Substitutions in an antibody Fv against an alphaproteobacterial DUF1330 domain

The target is a DUF1330 domain-containing protein from Alphaproteobacteria, and its sequence, possibly one domain of a longer protein, is MAAYVIVDSHIKNLEGMQEYIDKVGATLQPHGGQPIIAGTNIEIVEGDWNPNRVVVVQFPSMDAAKAWYNSPAYQEILPIRTANTDDKVILVEGL
The binder is an antibody Fv, with heavy chain (HC) and light chain (LC) each numbered sequentially from its first residue, and the starting sequence is VH: QVQLVQSGAEVKKPGSSVKVSCKASGYTFTSSRTHWVRQAPGQGLEWMGWIDAAKDKTQYNEKFKGRVTITADKSTSTAYMELSSLRSEDTAVYYCARMEEVEVYWGQGTTVTVSS VL: DIQMTQSPSSLSASVGDRVTITCKASQNIYDLFAWYQQKPGKAPKSLISSVKPSHSGVPSRFSGSGSGTDFTLTISSLQPEDFATYFCQQLLTSLWTFGQGTKVEIK

Folding the sequences together gives this model.
């Protein structure tokens, strides 16, 4: 079953994110992570919620997604994202 | 709110230098880079370089490397762009700009005219 | 460097027309792009940051769409004050690159 990392993102400092942006793709590839959604073109159909920028990364399994998040390569750049964003991150298993 | 106020128009002779100032207010000057962009008459926007005053780092467009120097004075929250060995092709409006979050804010522009 | 190619380079339209301007990036820039309006003798003005209006004062007739490499600015009902040149910009890198501009003429 595929798994999804889903992010509601607020970039506080896009220029501070440059190293993360340059490096994050290389951290995803060994674990089969593929970005499939990145955008601010969001239509609120119903409900009182206010996502800002939604990112979805697909992985081949929940174990792959967790292995990526905990990998030394990702953990090295993770502080760059947390310092320069106000992100909410969840992992969701697919059907 | 956020303001970038630039120095006044300049008329220069070929071979001389010009130094344009950009005073920031309404934000922490060191929290973002200051970019310089120029626009020749009837032309598009051309990025020249940036300075990160907090890290004391610069990056330049290779087209201008060797002729452009970007500096900053943190005590006055002011960035400077100096272009040397001026030619008639350097006649343009010079803008400073900064990014806050994902949005770019522009100075009012400084007209530099290079003529004999 | 990431190249941004706008089309058309100019267009003529009547008040009330729907106007569409496109910008193509030479590589995937995700949703990291912006649109600017520039009137003669004035600095560029932020219009769209990513696909959202830059601020509450941007008229609702301006909308942005797209992600990846293909981006669109739409003016749903052109007004006389919309006579201007429009530029796109990629925001993926700090080596800023701009589209060459689209001049919108009212006629």

The structures and the effects on binding described here all come from computational prediction; none has been measured at the bench.

The site combines a helical stretch of the target (L14, E15, Q18, I21, D22) with strand residues P35, A38, G39 and R53 and loop residues I11, K12, N13, T40, N41 and N52. It is therefore part greasy, part charged. In the starting model, HC R33 and H35 hydrogen-bond to target E15, HC M99 and V102 pack around L14, and HC E101 lies against K12. On the light chain, D31 forms a salt bridge with target R53, L91 packs on L14, and the backbone of L92 hydrogen-bonds to Q18.

The first candidate combines HC R33I with LC Y30F. HC R33, in CDR-H1, packs on target E15 and hydrogen-bonds to it through its backbone; LC Y30, in CDR-L1, only grazes A38. Incorporating R33I and Y30F is predicted to reduce affinity, so the parent sequence stays as it was. I33 still packs on E15 but loses the hydrogen bond, while F30 gains packing on P35. A likely factor is that isoleucine cannot offer the acidic E15 a positive charge, though the pair was only tested together.

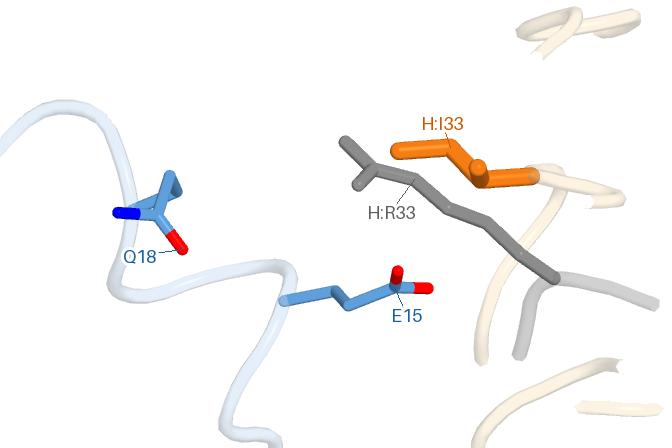
Close-up of HC R33I, with the old side chain in gray, the new one in orange, and target residues E15 and Q18 in blue. Throughout, dashed lines are the polar contacts of just the one model drawn; some don't hold up in repeat predictions, and the text doesn't count them.

The next candidate pairs LC Y30F with LC L92Y. Y30 again starts with its slight contact to target A38, and L92, in CDR-L3, offers Q18 a backbone hydrogen bond. Against the target, the Y30F/L92Y variant is predicted to perform better than the running best, and both substitutions are carried forward. F30 packs on P35; Y92 keeps the backbone bond and adds packing on I21. The extra aromatic surface against nonpolar residues probably helps, but the shares of the two changes cannot be separated.

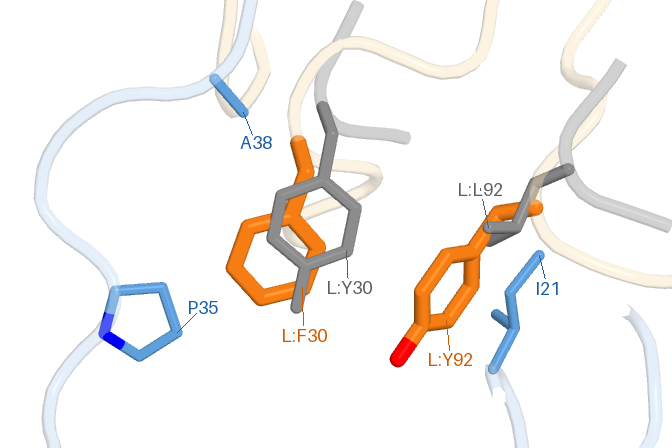
Close-up of LC L92Y and Y30F, with target residues I21, P35 and A38.

HC S32F and HC E101R come next. S32, in CDR-H1, lightly touches target E15, while E101, in CDR-H3, packs on K12 and shares a backbone-to-backbone hydrogen bond with L14. In the S32F/E101R variant, recognition of the target is predicted to be poorer, and the parent sequence is kept. F32 has no lasting contact with the target. R101 retains both of E101's contacts, but HC V102 no longer packs on I11, nor LC P53 on N52. One plausible cause is that R101 sets a positive charge beside the positive K12.

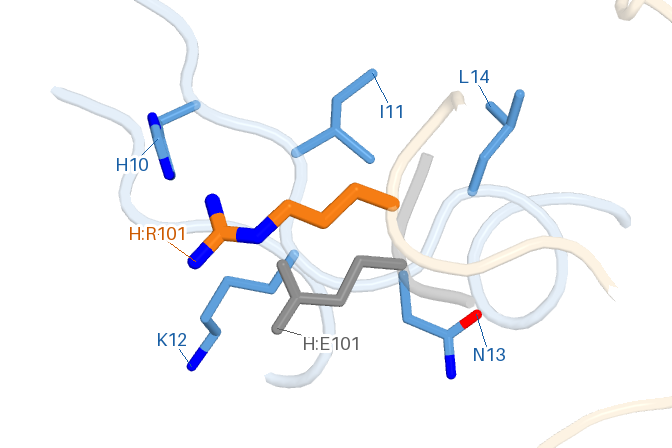
Close-up of HC E101R, with target residues H10, I11, K12, N13 and L14.

A single substitution follows, LC F33Y in CDR-L1, at a position with no lasting target contact. Incorporating F33Y is predicted to boost affinity, and Y33 joins the parent sequence. The new tyrosine does not settle against the target either, so the contacts leave the gain unexplained; any benefit may be indirect.

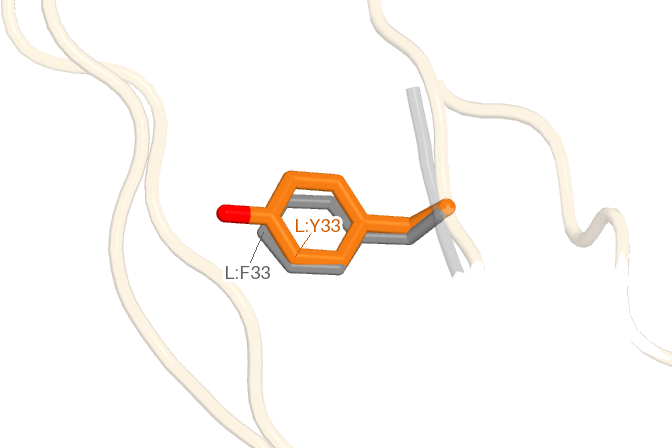
Close-up of LC F33Y, where no target residue is close enough to be drawn.

HC R33H and LC P53Q are then combined. R33 has its packing and backbone hydrogen bond at target E15; P53, in CDR-L2, packs on T40 and N52. Against the target, the R33H/P53Q variant is expected to perform worse than the running best, and neither change is kept. H33 reproduces both of arginine's contacts, whereas Q53 keeps only a faint touch on N52. The visible loss is thus at position 53, where polar, flexible glutamine may pack less well than proline, but a contribution from H33 cannot be excluded.

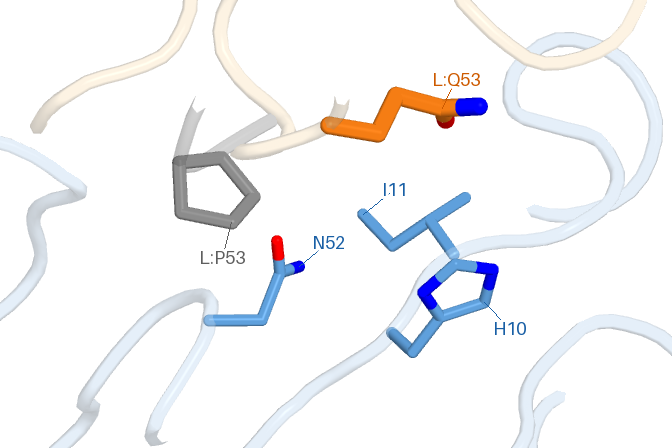
Close-up of LC P53Q, with the old binder laid onto the new pose and target residues H10, I11 and N52.

HC H35F is tested alone. H35, in CDR-H1, hydrogen-bonds to target E15. In the H35F variant, recognition of the target is predicted to be poorer, and histidine remains. F35 makes only slight contact with E15, although the side chain of LC S67 gains a hydrogen bond to the backbone of A38. The likely reason is that phenylalanine's side chain cannot hydrogen-bond to the acidic E15.

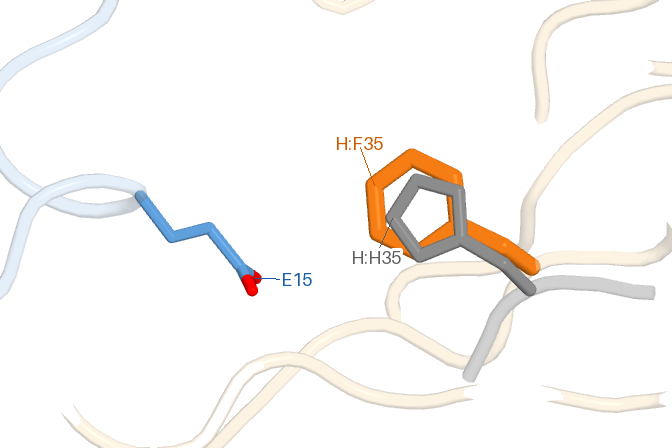
Close-up of HC H35F, with target residue E15.

LC F30Y and LC Y92L revisit two light-chain positions. In the parent, F30 packs on target P35, and Y92 packs on I21 while its backbone bonds to Q18. Incorporating F30Y and Y92L is predicted to reduce affinity by a large margin, so F30 and Y92 stay. Y30 has no lasting contact, and L92 drops the hydrogen bond, leaving weak touches on Q18, I21 and D22. Losing aromatic packing at both places probably contributes, though the pair does not show which loss matters more.

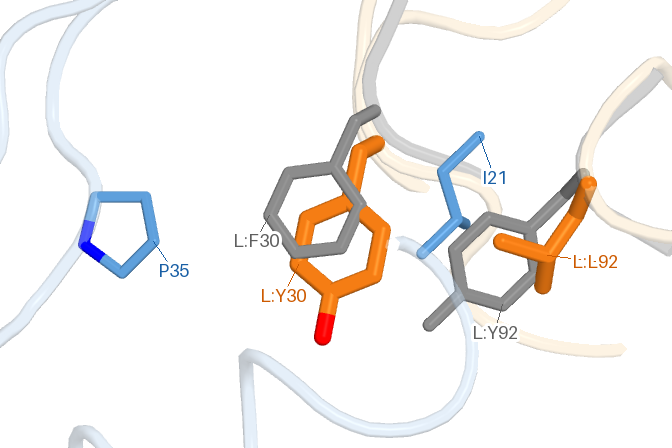
Close-up of LC Y92L and F30Y, with target residues I21 and P35.

The following candidate carries LC F30M and LC S50D. F30 packs on target P35, and S50, in CDR-L2, hydrogen-bonds to T40 through its backbone. Against the target, the F30M/S50D variant is predicted to perform worse than the running best, and the parent sequence is unchanged. M30 shifts to A38 and gains a backbone hydrogen bond to R53, but D50 loses the bond to T40 and merely brushes N52. LC P53 and S94 also lose packing, on N52 and Q18. The new contacts at position 30 apparently do not compensate for these losses.

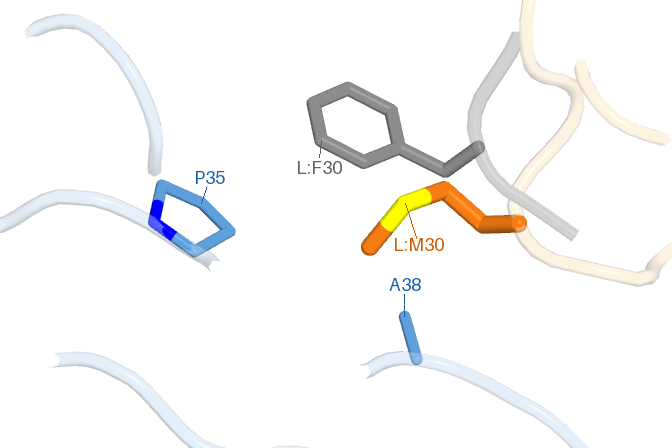
Close-up of LC F30M, with target residues P35 and A38.

LC F30S isolates position 30, where F30 packs on target P35. In the F30S variant, recognition of the target is predicted to be poorer, and F30 is retained. S30 only skims A38. A small polar side chain probably offers too little nonpolar surface for P35.

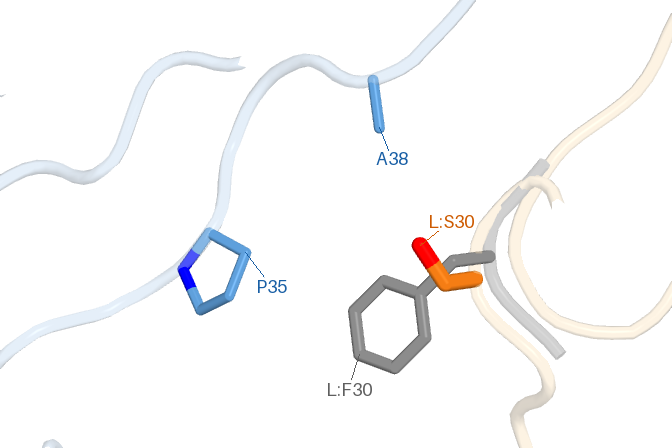
Close-up of LC F30S, with target residues P35 and A38.

LC L32Y and LC T93S are introduced together. L32, in CDR-L1, packs on target I21, and T93, in CDR-L3, makes slight contact with Q18. Incorporating L32Y and T93S is predicted to boost affinity, and both enter the parent sequence. Y32 packs on L14 as well as I21 and hydrogen-bonds to R53; S93 touches Q18 as lightly as T93 did. The visible gain is therefore at Y32, whose ring and hydroxyl suit a greasy patch beside a polar partner, although T93S was not tested separately.

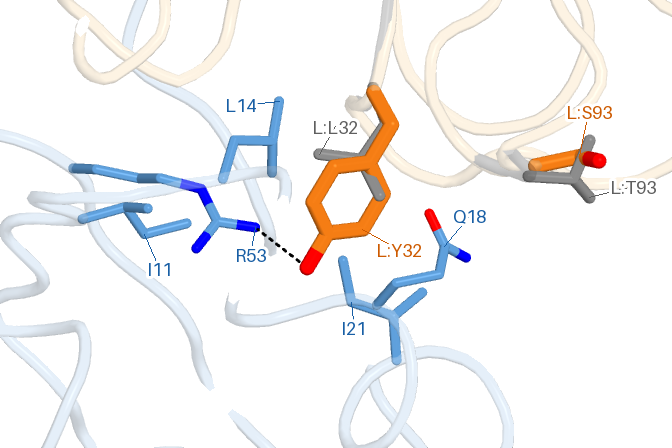
Close-up of LC L32Y and T93S, with target residues I11, L14, Q18, I21 and R53.

LC F30T and LC Y32S alter two neighboring contacts: F30 on target P35, and Y32 on L14, I21 and R53. Against the target, the F30T/Y32S variant is predicted to perform far worse than the running best, and both aromatics are kept. T30 has no lasting contact and S32 just reaches I21. LC D31 also loses its contacts with G39, and S50 its bond to T40, while the backbone of L91 gains one to Q18. Two small polar residues probably leave the nonpolar surface poorly covered.

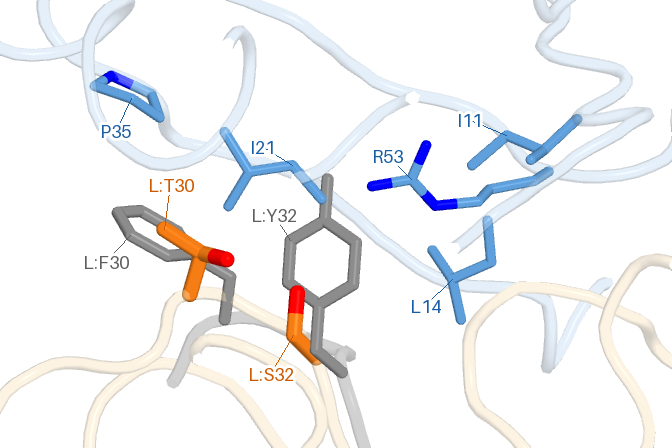
Close-up of LC Y32S and F30T, with target residues I11, L14, I21, P35 and R53.

HC S31R and HC E101L form the next pair. S31, in CDR-H1, lightly touches target N13; E101 packs on K12 and shares its backbone bond with L14. In the S31R/E101L variant, recognition of the target is predicted to be much poorer, and neither change is kept. R31 touches N13 no more firmly than serine did. L101 keeps the backbone bond but leaves K12, perhaps because leucine lacks the negative charge that suits a lysine.

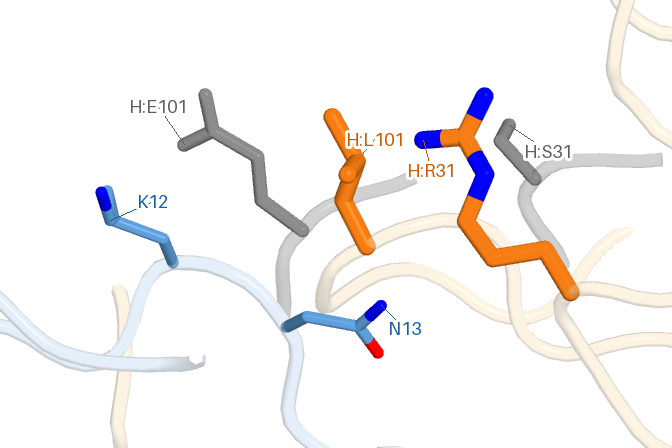
Close-up of HC E101L and S31R, with target residues K12 and N13.

LC S50W and LC S94D are tried together. S50 provides the backbone bond to target T40, and S94, in CDR-L3, packs on Q18. Incorporating S50W and S94D is predicted to reduce affinity, so both serines remain. Yet W50 keeps the T40 bond and packs on I11, L14 and R53, while D94 adds a backbone bond to Q18. Against that, LC V51 loses R53 and P53 loses T40. The contacts do not clearly explain the result; bulky tryptophan may displace its neighbors.

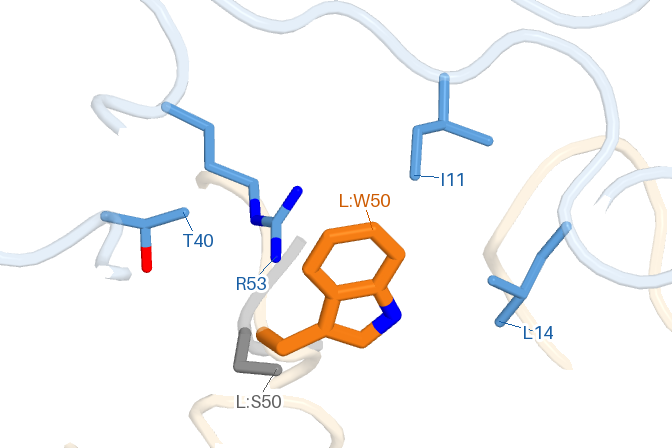
Close-up of LC S50W, with target residues I11, L14, T40 and R53.

LC S49D and LC S50R follow. S49, a framework residue, slightly touches target T40, to which S50 bonds through its backbone. Against the target, the S49D/S50R variant is predicted to perform far worse than the running best, and the parent sequence stands. D49 loses its touch, whereas R50 keeps the backbone bond, adds a side-chain one to T40 and packs on N41. LC P53 again loses T40. That seems a modest loss for so large a drop, which the contacts leave largely unexplained.

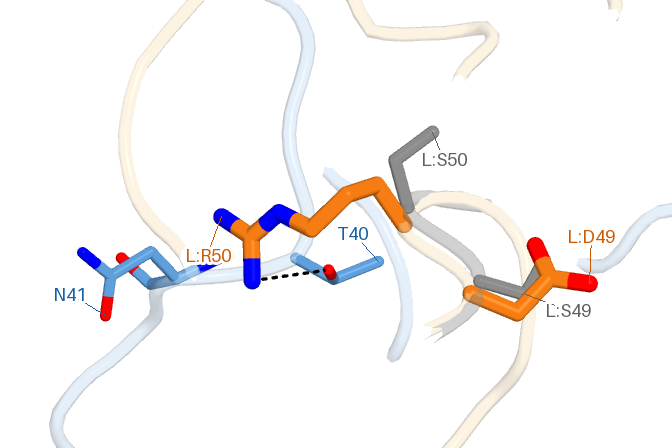
Close-up of LC S50R and S49D, with target residues T40 and N41.

LC K52A removes a long charged side chain from CDR-L2, where K52 only grazes target T40. In the K52A variant, recognition of the target is predicted to be intact, about level with the parent sequence, which keeps its lysine. A52 touches T40 just as lightly, suggesting that the lysine's charge and length contribute little here.

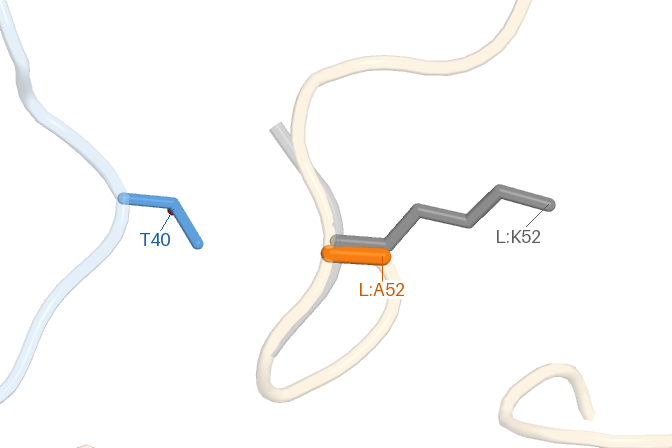
Close-up of LC K52A, with target residue T40.

LC V51A trims a CDR-L2 residue that packs on target I11 and R53. Incorporating V51A is predicted to reduce affinity, and valine stays. A51 still packs on I11 but no longer on R53, probably because its side chain is too small to cover both.

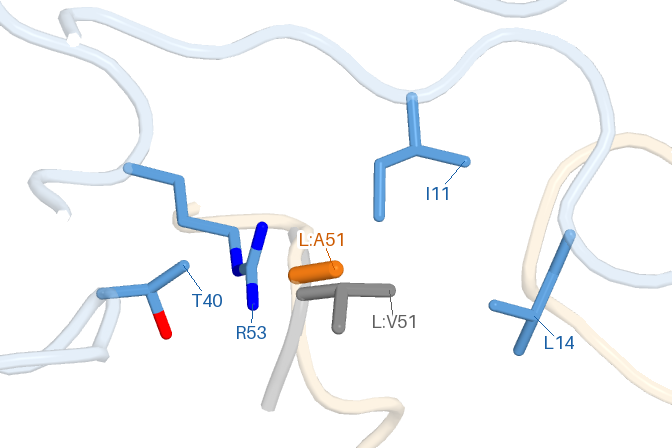
Close-up of LC V51A, with target residues I11, L14, T40 and R53.

The overall best therefore carries five light-chain substitutions, Y30F, L32Y, F33Y, L92Y and T93S, on an unchanged heavy chain. It is predicted to bind far better than the starting design, and its sequence is VH: QVQLVQSGAEVKKPGSSVKVSCKASGYTFTSSRTHWVRQAPGQGLEWMGWIDAAKDKTQYNEKFKGRVTITADKSTSTAYMELSSLRSEDTAVYYCARMEEVEVYWGQGTTVTVSS VL: DIQMTQSPSSLSASVGDRVTITCKASQNIFDYYAWYQQKPGKAPKSLISSVKPSHSGVPSRFSGSGSGTDFTLTISSLQPEDFATYFCQQLYSSLWTFGQGTKVEIK

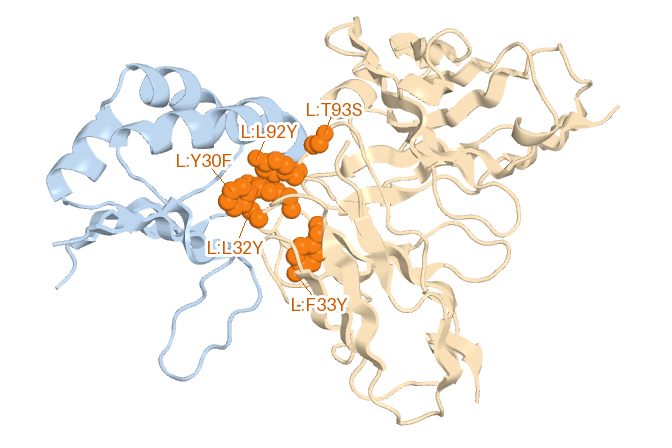
The whole final complex, with the target in pale blue, the binder in pale orange, and the side chains that differ from the start as orange spheres.

On the light chain, the predictions favor aromatic side chains against the target's nonpolar patches. Phenylalanine at LC 30 suits P35; serine alone there is predicted to be worse, and the tyrosine, methionine and threonine versions also fall short, though each came with a second change. Tyrosine looks favorable at LC 32, near L14, I21 and R53, and at LC 92, near I21 and Q18, with the same caution about paired changes. Tyrosine at LC 33 helps on its own, for reasons the contacts do not show.

In CDR-L2, valine at LC 51 is preferred to alanine, and proline at LC 53 appears worth keeping. Aspartate, tryptophan and arginine at LC 50 all appear in weaker candidates, even where they add contacts, so extra contact alone is a poor guide. LC 52 tolerates alanine.

On the heavy chain, the acidic E15 favors a hydrogen-bonding histidine at HC 35, not phenylalanine. Keeping arginine at HC 33 and glutamate at HC 101, opposite K12, is the safer choice, although their replacements were tested only in pairs. What the predictions advise against is small polar residues over the greasy patches, and a positive or uncharged side chain facing K12.